The target is a HicB-like antitoxin domain-containing protein from bacteria, possibly only one domain of the full chain. HicB antitoxins are best known for neutralizing the HicA toxins they are paired with. The binder is a nanobody of 114 residues, numbered sequentially along the chain rather than by an antibody scheme. No binding was measured here: the structures and the binding outcomes are all computed predictions.

Target sequence: MNYLVIIEKVGKDYSAYLPDVPGCLAKGRTKEETLKNIKLSFNVHVQVLEEDGIQLPKPKTEAKYISV

Starting nanobody: QVQLVESGGGLVQAEGSLRLSCLVSGDGFDYGVMGWYRQAPGKQREFVARIFSGDLTKYADSVRGRFTISKDNSKKTLYLQMGSLQPEDTAVYYCRLYSIKNYWGQGTQVTVSS

Computed backbone of the complex, before any changes:
Amino acid sequence: MNYLVIIEKVGKDYSAYLPDVPGCLAKGRTKEETLKNIKLSFNVHVQVLEEDGIQLPKPKTEAKYISV
Amino acid sequence: QVQLVESGGGLVQAEGSLRLSCLVSGDGFDYGVMGWYRQAPGKQREFVARIFSGDLTKYADSVRGRFTISKDNSKKTLYLQMGSLQPEDTAVYYCRLYSIKNYWGQGTQVTVSS
Repeated sequence: MNYLVIIEKVGKDYSAYLPDVPGCLAKGRTKEETLKNIKLSFNVHVQVLEEDGIQLPKPKTEAKYISV
Repeated sequence: QVQLVESGGGLVQAEGSLRLSCLVSGDGFDYGVMGWYRQAPGKQREFVARIFSGDLTKYADSVRGRFTISKDNSKKTLYLQMGSLQPEDTAVYYCRLYSIKNYWGQGTQVTVSS
């Protein structure tokens, strides 16, 4: 099962989030660290949703580049 | 090591306000989920409020509209602003961090007198 991750450079650091998992965000100093942290954030979100008895949203978002 | 230290509890009159703080030392603040729970005498610990790493919030029905959870990333501090306090809000309030492990603070007493 694959979720889309959006990674942005923010100043010197990076931020990542999952469009399909509201509130799932992480930061890091490199892209690699940030991807590691977003996986940790996802696992924490799953744990919290399970406590609340809420099903994890299914991945549905796509990203595309357009030529301009 | 991760440690959570609550502060800001005390005695307050009904309709009053308090702000609780939870200082986080160690890792987990940047990707974890944080929240407040409370336990009144003779009752089970109950959920009060939660804030996700992306700042999405959730509240128990009993406190919605009266309490506000927030955090200050630069100070690694979680807050609970409690307004319109009533005697039934009397409890020990606990800070919680969901991270690689689940972490709890020691608790801070809030007592609301009528």

The modelled site combined a helix, running from target Asn37 to Asp52, with the neighbouring stretch around target Gly23 and Leu25. The helix offered greasy patches (Leu40, Val44, Val48) beside polar and acidic residues (Ser41, Gln47, Glu51, Asp52). In the starting design, CDR1 covered the early helix, CDR2 reached Gly23 and Asp52, and CDR3 lay near Gln47 and Glu51. This was the first running best.

## Mutant 1: Leu56 and Ser99

Serine in place of Leu56 (CDR2) came with arginine in place of Ser99 (CDR3). Leu56 had rested against target Pro22, while Ser99 had only grazed target Val44 and Gln47. The pair was predicted to bind much more weakly, so the starting design stayed the running best. Neither new side chain was placed with confidence. Losing a greasy contact at Pro22 may have contributed, but the two replacements cannot be separated.

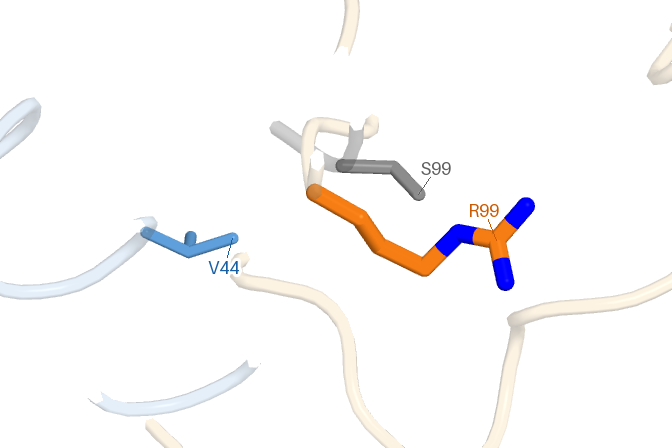
Arginine in place of Ser99, laid onto the earlier design's pose near target Val44, with the old side chain gray, the new one orange and the target blue. Dashes in these pictures mark polar contacts in a single prediction; the text counts only contacts that most of the models share.

## Mutant 2: Val33 and Ile100

This mutant carried isoleucine in place of Val33 (CDR1) and phenylalanine in place of Ile100 (CDR3). Val33 had sat against target Val44 and Val48; Ile100 had lightly met target Leu40. Predicted binding was much weaker, and both replacements were dropped. The model gave no reliable position for either new side chain, so the contacts do not explain the drop. Extra bulk at two places in a close-fitting region is one possible cause.

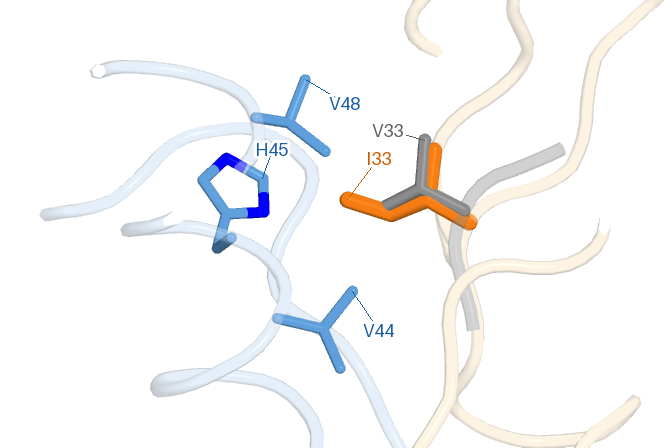
Isoleucine in place of Val33, shown with target Val44, His45 and Val48.

## Mutant 3: Tyr31 and Tyr98

Phenylalanine replaced Tyr31 (CDR1) and serine replaced Tyr98 (CDR3). Tyr31 had lain against target Asn37, Leu40 and Ser41. Tyr98 had covered target Val48 and Glu51, with a hydrogen bond to Glu51. The mutant was predicted to bind more weakly than the running best, which was kept. Phe31 held Leu40 and Ser41 but lost Asn37, and Ser98 made only slight contact with Val44 and Val48. Serine is probably too small to replace the ring's coverage in this pose.

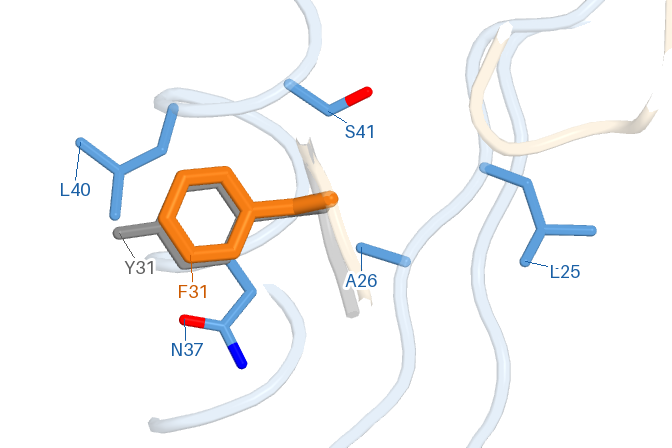
Phenylalanine in place of Tyr31, shown with target Leu25, Ala26, Asn37, Leu40 and Ser41.

## Mutant 4: Tyr31 and Ser53

Here arginine stood in place of Tyr31 and glycine in place of Ser53 (CDR2). Tyr31 had its contacts with target Asn37, Leu40 and Ser41. Ser53 had hydrogen-bonded to target Ser41 and to the backbone of Gly23 and Leu25. Weaker binding was predicted, and the running best did not change. Arg31 just reached Ser41, and Gly53 kept only a backbone-to-backbone bond with Gly23. Lys58 of the binder also lost its salt bridge with target Asp52. Glycine has no side chain to make the serine's bonds, a likely part of the loss.

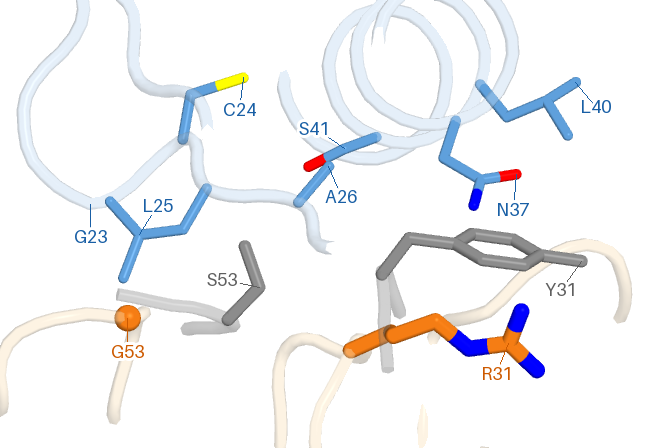
Glycine in place of Ser53 and arginine in place of Tyr31, shown with target Gly23, Cys24, Leu25, Ala26, Asn37, Leu40 and Ser41.

## Mutant 5: Ser53

A single replacement put proline in place of Ser53, the residue hydrogen-bonded to target Gly23, Leu25 and Ser41. On its own it was predicted to bind more weakly, and Ser53 was retained. The proline was not confidently placed. Its side chain cannot form the serine's hydrogen bonds, which probably cost binding in this background.

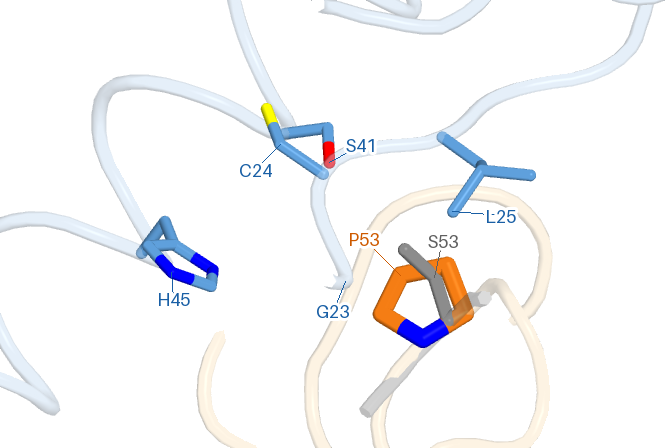
Proline in place of Ser53, shown with target Gly23, Cys24, Leu25, Ser41 and His45.

## Mutant 6: Asp30 and Gly54

Glutamate in place of Asp30 (CDR1) was combined with proline in place of Gly54 (CDR2). Asp30 had brushed target Leu25, Ala26 and Lys27, and Gly54 had shared a backbone-to-backbone hydrogen bond with target Gly23. The result was weaker predicted binding, with no change to the running best. Glu30 touched only Lys27, lightly; Pro54 had no lasting contact, and the neighbouring Ser53 lost all its hydrogen bonds. Proline lacks the backbone hydrogen that glycine has, and its rigidity may have disturbed this loop.

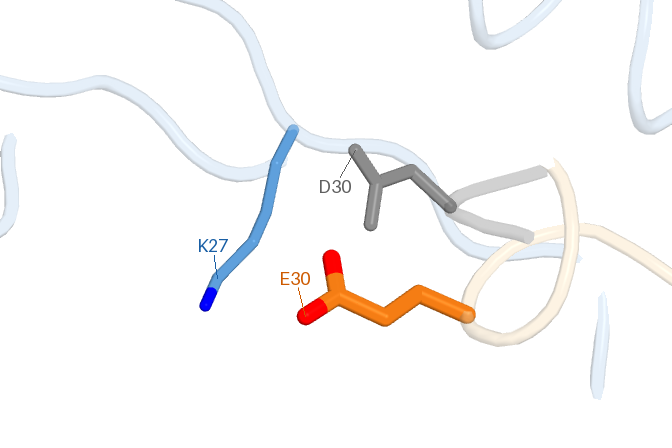
Glutamate in place of Asp30, shown with target Lys27.

## Mutant 7: Arg50 and Tyr98

Tyrosine took the place of Arg50 (CDR2), and histidine that of Tyr98. Arg50 had leaned on target Val48 and formed a salt bridge with target Asp52; Tyr98 had met Val48 and hydrogen-bonded to Glu51. This mutant, too, was predicted to bind more weakly, and neither replacement was kept. Both new residues lacked a dependable position. Tyrosine carries no positive charge to pair with Asp52, a plausible reason for some of the loss.

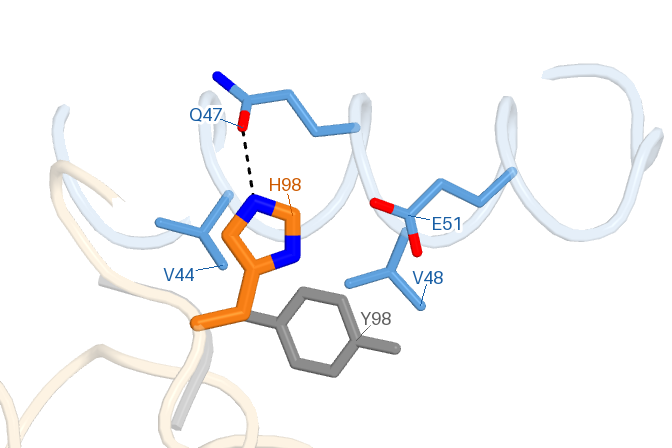
Histidine in place of Tyr98, shown with target Val44, Gln47, Val48 and Glu51.

## Mutant 8: Arg50 and Tyr98

The same positions were replaced again, with valine for Arg50 and tryptophan for Tyr98. The contacts at stake were again Arg50's with target Val48 and Asp52, and Tyr98's with Val48 and Glu51. Predicted binding fell below that of the running best, which stood. Trp98 did well locally, covering Val44, Gln47 and Val48 and keeping a hydrogen bond to Glu51. Val50 had no stable contact, so the missing positive charge again looks like the likelier cost.

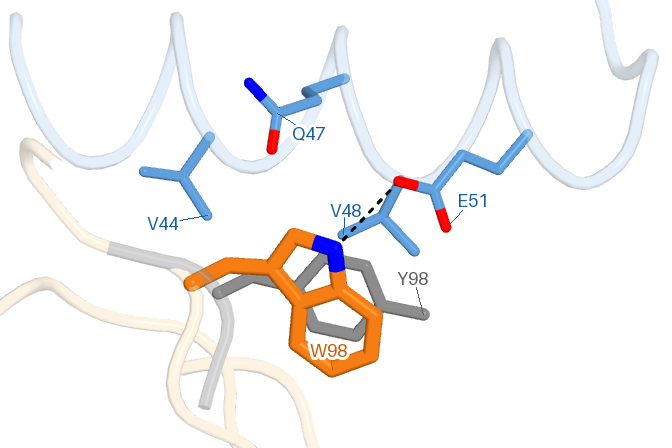
Tryptophan in place of Tyr98, shown with target Val44, Gln47, Val48 and Glu51.

## Mutant 9: Gly28 and Ser53

Proline in place of Ser53 returned, now with tyrosine in place of Gly28 (CDR1). Gly28 had no steady contact with the target, whereas Ser53 had its hydrogen bonds to Gly23, Leu25 and Ser41. The pair was predicted to bind more tightly and became the running best, so Tyr28 and Pro53 were carried forward. Pro53 now rested on target Leu25, and binder Phe29 reached Asn37, Leu40 and Ser41, where Tyr31 gave up contacts. Proline alone had looked worse, so Tyr28 made the difference in this background. It touched nothing steadily itself, and may have acted by reshaping CDR1.

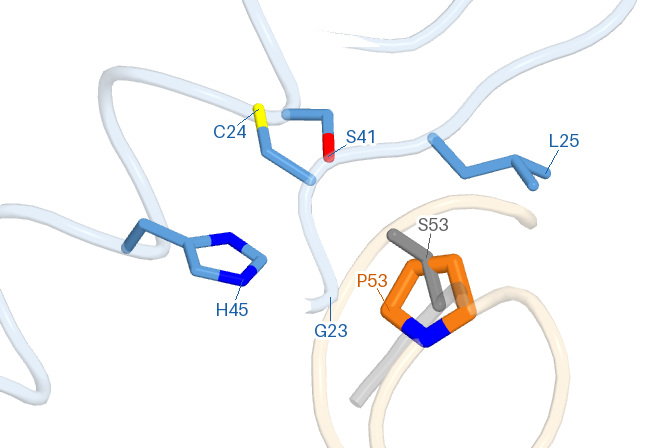
Proline in place of Ser53, shown with target Gly23, Cys24, Leu25, Ser41 and His45.

## Mutant 10: Val33 and Phe52

Isoleucine in place of Val33 was paired with tyrosine in place of Phe52 (CDR2). Val33 touched target Val44 and Val48, and Phe52 filled a spot by Gly23, His45 and Val48. The mutant was predicted to bind more weakly, leaving the running best intact. The whole pose shifted. Tyr52 moved to Val48, Leu49, Asp52 and Ile54, with a hydrogen bond to Asp52, while Phe29 lost its contacts. The added hydroxyl may have drawn the ring towards polar Asp52 and away from Gly23 and His45.

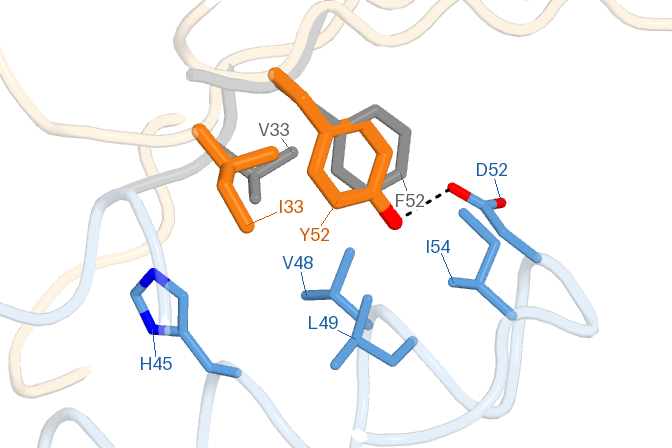
Tyrosine in place of Phe52 and isoleucine in place of Val33, with the old binder laid onto the new pose, near target His45, Val48, Leu49, Asp52 and Ile54.

## Mutant 11: Met34

Leucine in place of Met34 changed a CDR1 residue that had no steady contact with the target. Even so, binding was predicted to be much weaker, and Met34 was restored. Leu34 made no steady contact either, but Phe29 lost Asn37, Leu40 and Ser41. The different side-chain shape may have altered CDR1 from within, though the contacts do not settle it.

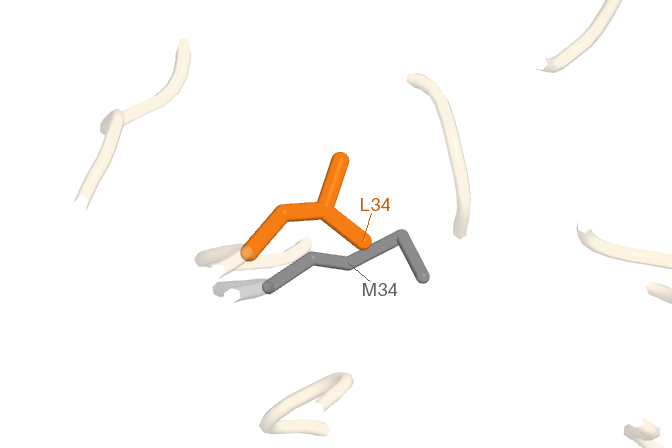
Leucine in place of Met34, with no target residue close enough to be drawn.

## Mutant 12: Tyr31 and Phe52

Phenylalanine in place of Tyr31 joined tyrosine in place of Phe52. In the running best, Tyr31 lay on target Ala26 and Lys27, and its backbone hydrogen-bonded to Ser41; Phe52 still met Gly23, His45 and Val48. Weaker binding was predicted, and both original residues stayed. The pose shifted again: Tyr52 turned to Leu49, Asp52 and Ile54, and Phe31 grazed only Leu25. Arg50 gained a salt bridge with target Glu51, evidently not enough to offset the rest.

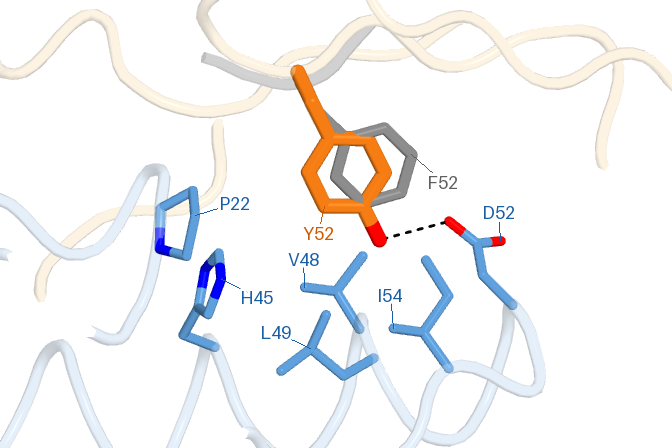
Tyrosine in place of Phe52, with the old binder laid onto the new pose, near target Pro22, His45, Val48, Leu49, Asp52 and Ile54.

## Mutant 13: Phe52 and Lys58

Tyrosine in place of Phe52 was tried with alanine in place of Lys58 (CDR2). Phe52 had its contacts with target Gly23, His45 and Val48, and Lys58 lightly met Ile54. Predicted binding was much weaker, so the running best remained. In another shifted pose, Tyr52 kept only a hydrogen bond to Asp52, and Ala58 touched nothing steadily. Removing a positive charge near the acidic end of the helix may have added to the cost.

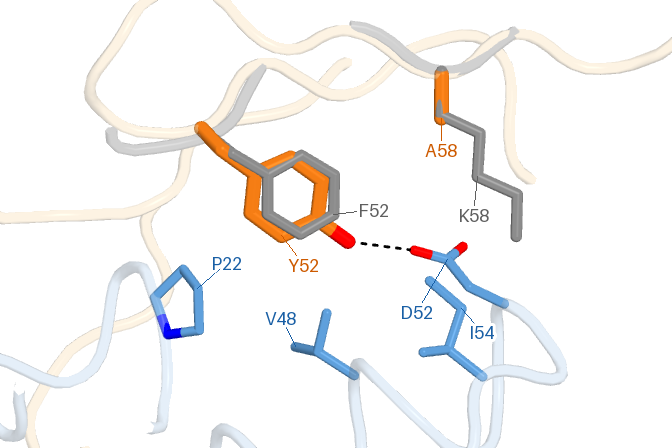
Tyrosine in place of Phe52 and alanine in place of Lys58, with the old binder laid onto the new pose, near target Pro22, Val48, Asp52 and Ile54.

## Mutant 14: Tyr31

Phenylalanine in place of Tyr31 was now tested alone, against the tyrosine's contacts with target Ala26 and Lys27 and its backbone bond to Ser41. It was predicted to bind more weakly, and Tyr31 was kept. Phe31 moved to Asn37, and Leu56 of the binder lost its contact with Gly23. Only the hydroxyl had been removed, so that polar group probably helps hold this position.

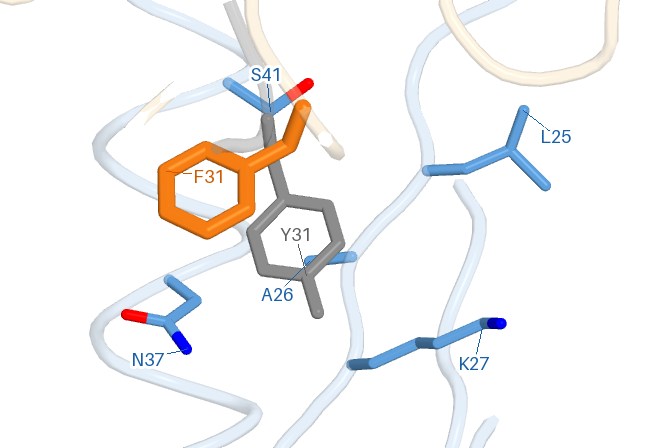
Phenylalanine in place of Tyr31, shown with target Leu25, Ala26, Lys27, Asn37 and Ser41.

## Mutant 15: Tyr98

Alanine in place of Tyr98 removed a ring that had covered target Val48 and Glu51 and hydrogen-bonded to Glu51. This single replacement was predicted to bind more tightly, and Ala98 joined Tyr28 and Pro53 in the running best. Ala98 itself made only faint contact with Val44 and Val48. The pose shifted, however: Arg50 gained a salt bridge with Glu51, Asp27 met Lys27 and Tyr31 met Leu25, although Phe29 lost its contacts. The smaller side chain may have left room for this rearrangement.

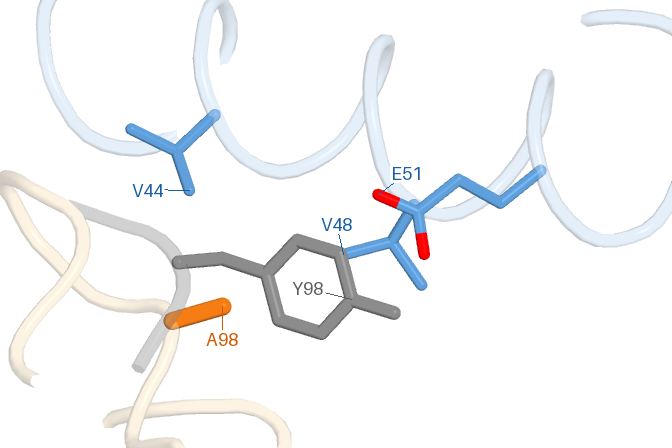
Alanine in place of Tyr98, shown with target Val44, Val48 and Glu51.

## Mutant 16: Tyr28 and Ser99

Glutamate in place of Tyr28 was combined with valine in place of Ser99. Tyr28 now lay against target Lys27, and Ser99 lightly met Leu40, Ser41 and Val44. The outcome was much weaker predicted binding, and neither replacement went forward. Glu28 had no steady contact despite its charge being opposite to that of Lys27, while Val99 kept the same light touches. Loss of the aromatic surface at position 28 is the more visible cause, though not an isolated one.

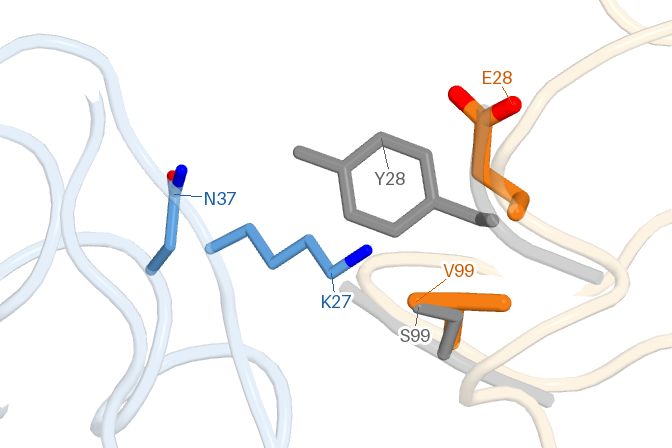
Valine in place of Ser99 and glutamate in place of Tyr28, shown with target Lys27 and Asn37.

## Mutant 17: Val33 and Asp55

Isoleucine in place of Val33 came with glycine in place of Asp55 (CDR2). Val33 only skimmed target His45 and Val48, and Asp55 had no steady contact. Together they were predicted to bind more tightly, and both entered the running best. Ile33 settled firmly against His45 and Val48, while Phe52 lost Val48. The larger greasy side chain may fill this spot better, but the share due to Gly55, which touched nothing steadily, is unknown.

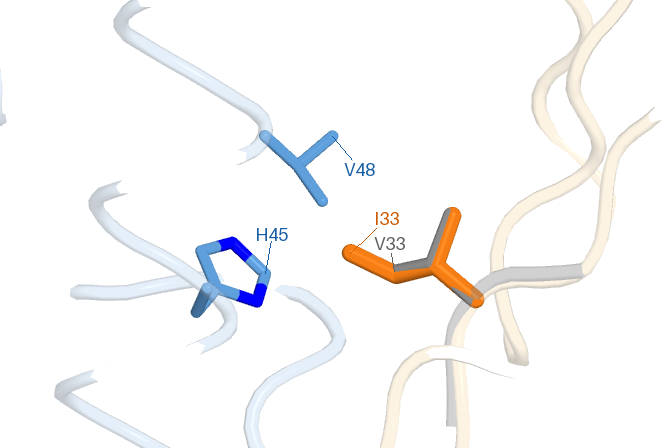
Isoleucine in place of Val33, shown with target His45 and Val48.

## What this target wants from a binder

The last mutant was the overall best, combining Tyr28, Ile33, Pro53, Gly55 and Ala98. It was predicted to bind far more tightly than the start, with moderate confidence in its interface.

Final nanobody: QVQLVESGGGLVQAEGSLRLSCLVSGDYFDYGIMGWYRQAPGKQREFVARIFPGGLTKYADSVRGRFTISKDNSKKTLYLQMGSLQPEDTAVYYCRLASIKNYWGQGTQVTVSS

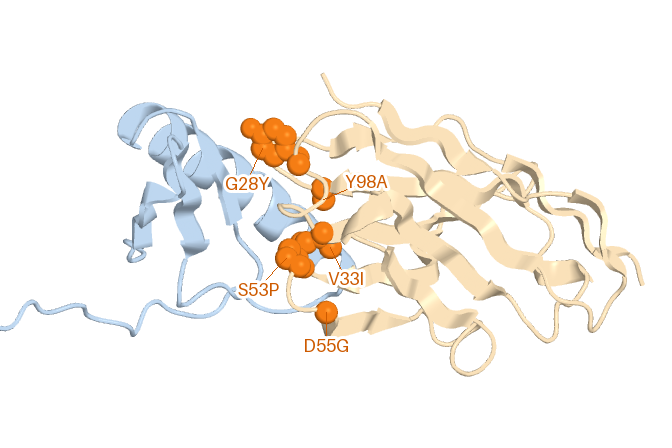
The whole final complex, with the target pale blue, the binder pale orange and the side chains that differ from the start as orange spheres.

The predictions favor positive charge facing the helix's acidic end. In the final model Arg50 pairs with target Glu51 and Asp52, Arg96 with Glu51, and Lys58 with Asp52. Uncharged residues at 50 or 58 always accompanied losses, though never alone. Near target Lys27, Asp27 supplies the opposite charge.

They also favor tyrosine at 31, where phenylalanine alone was worse, and phenylalanine at 52, since all three mutants with tyrosine there fell behind. Ile33 suits the His45 and Val48 patch in the final background, but not in every earlier combination. Ile100 covers Asn37 and Leu40; phenylalanine there was tried only once, in a poor pair.

Context matters elsewhere. Pro53 looked useful only with Tyr28, and a small residue at 98 only in the later background. The predictions advise against disturbing Met34, and more tentatively against proline at 54 or polar serine at 56.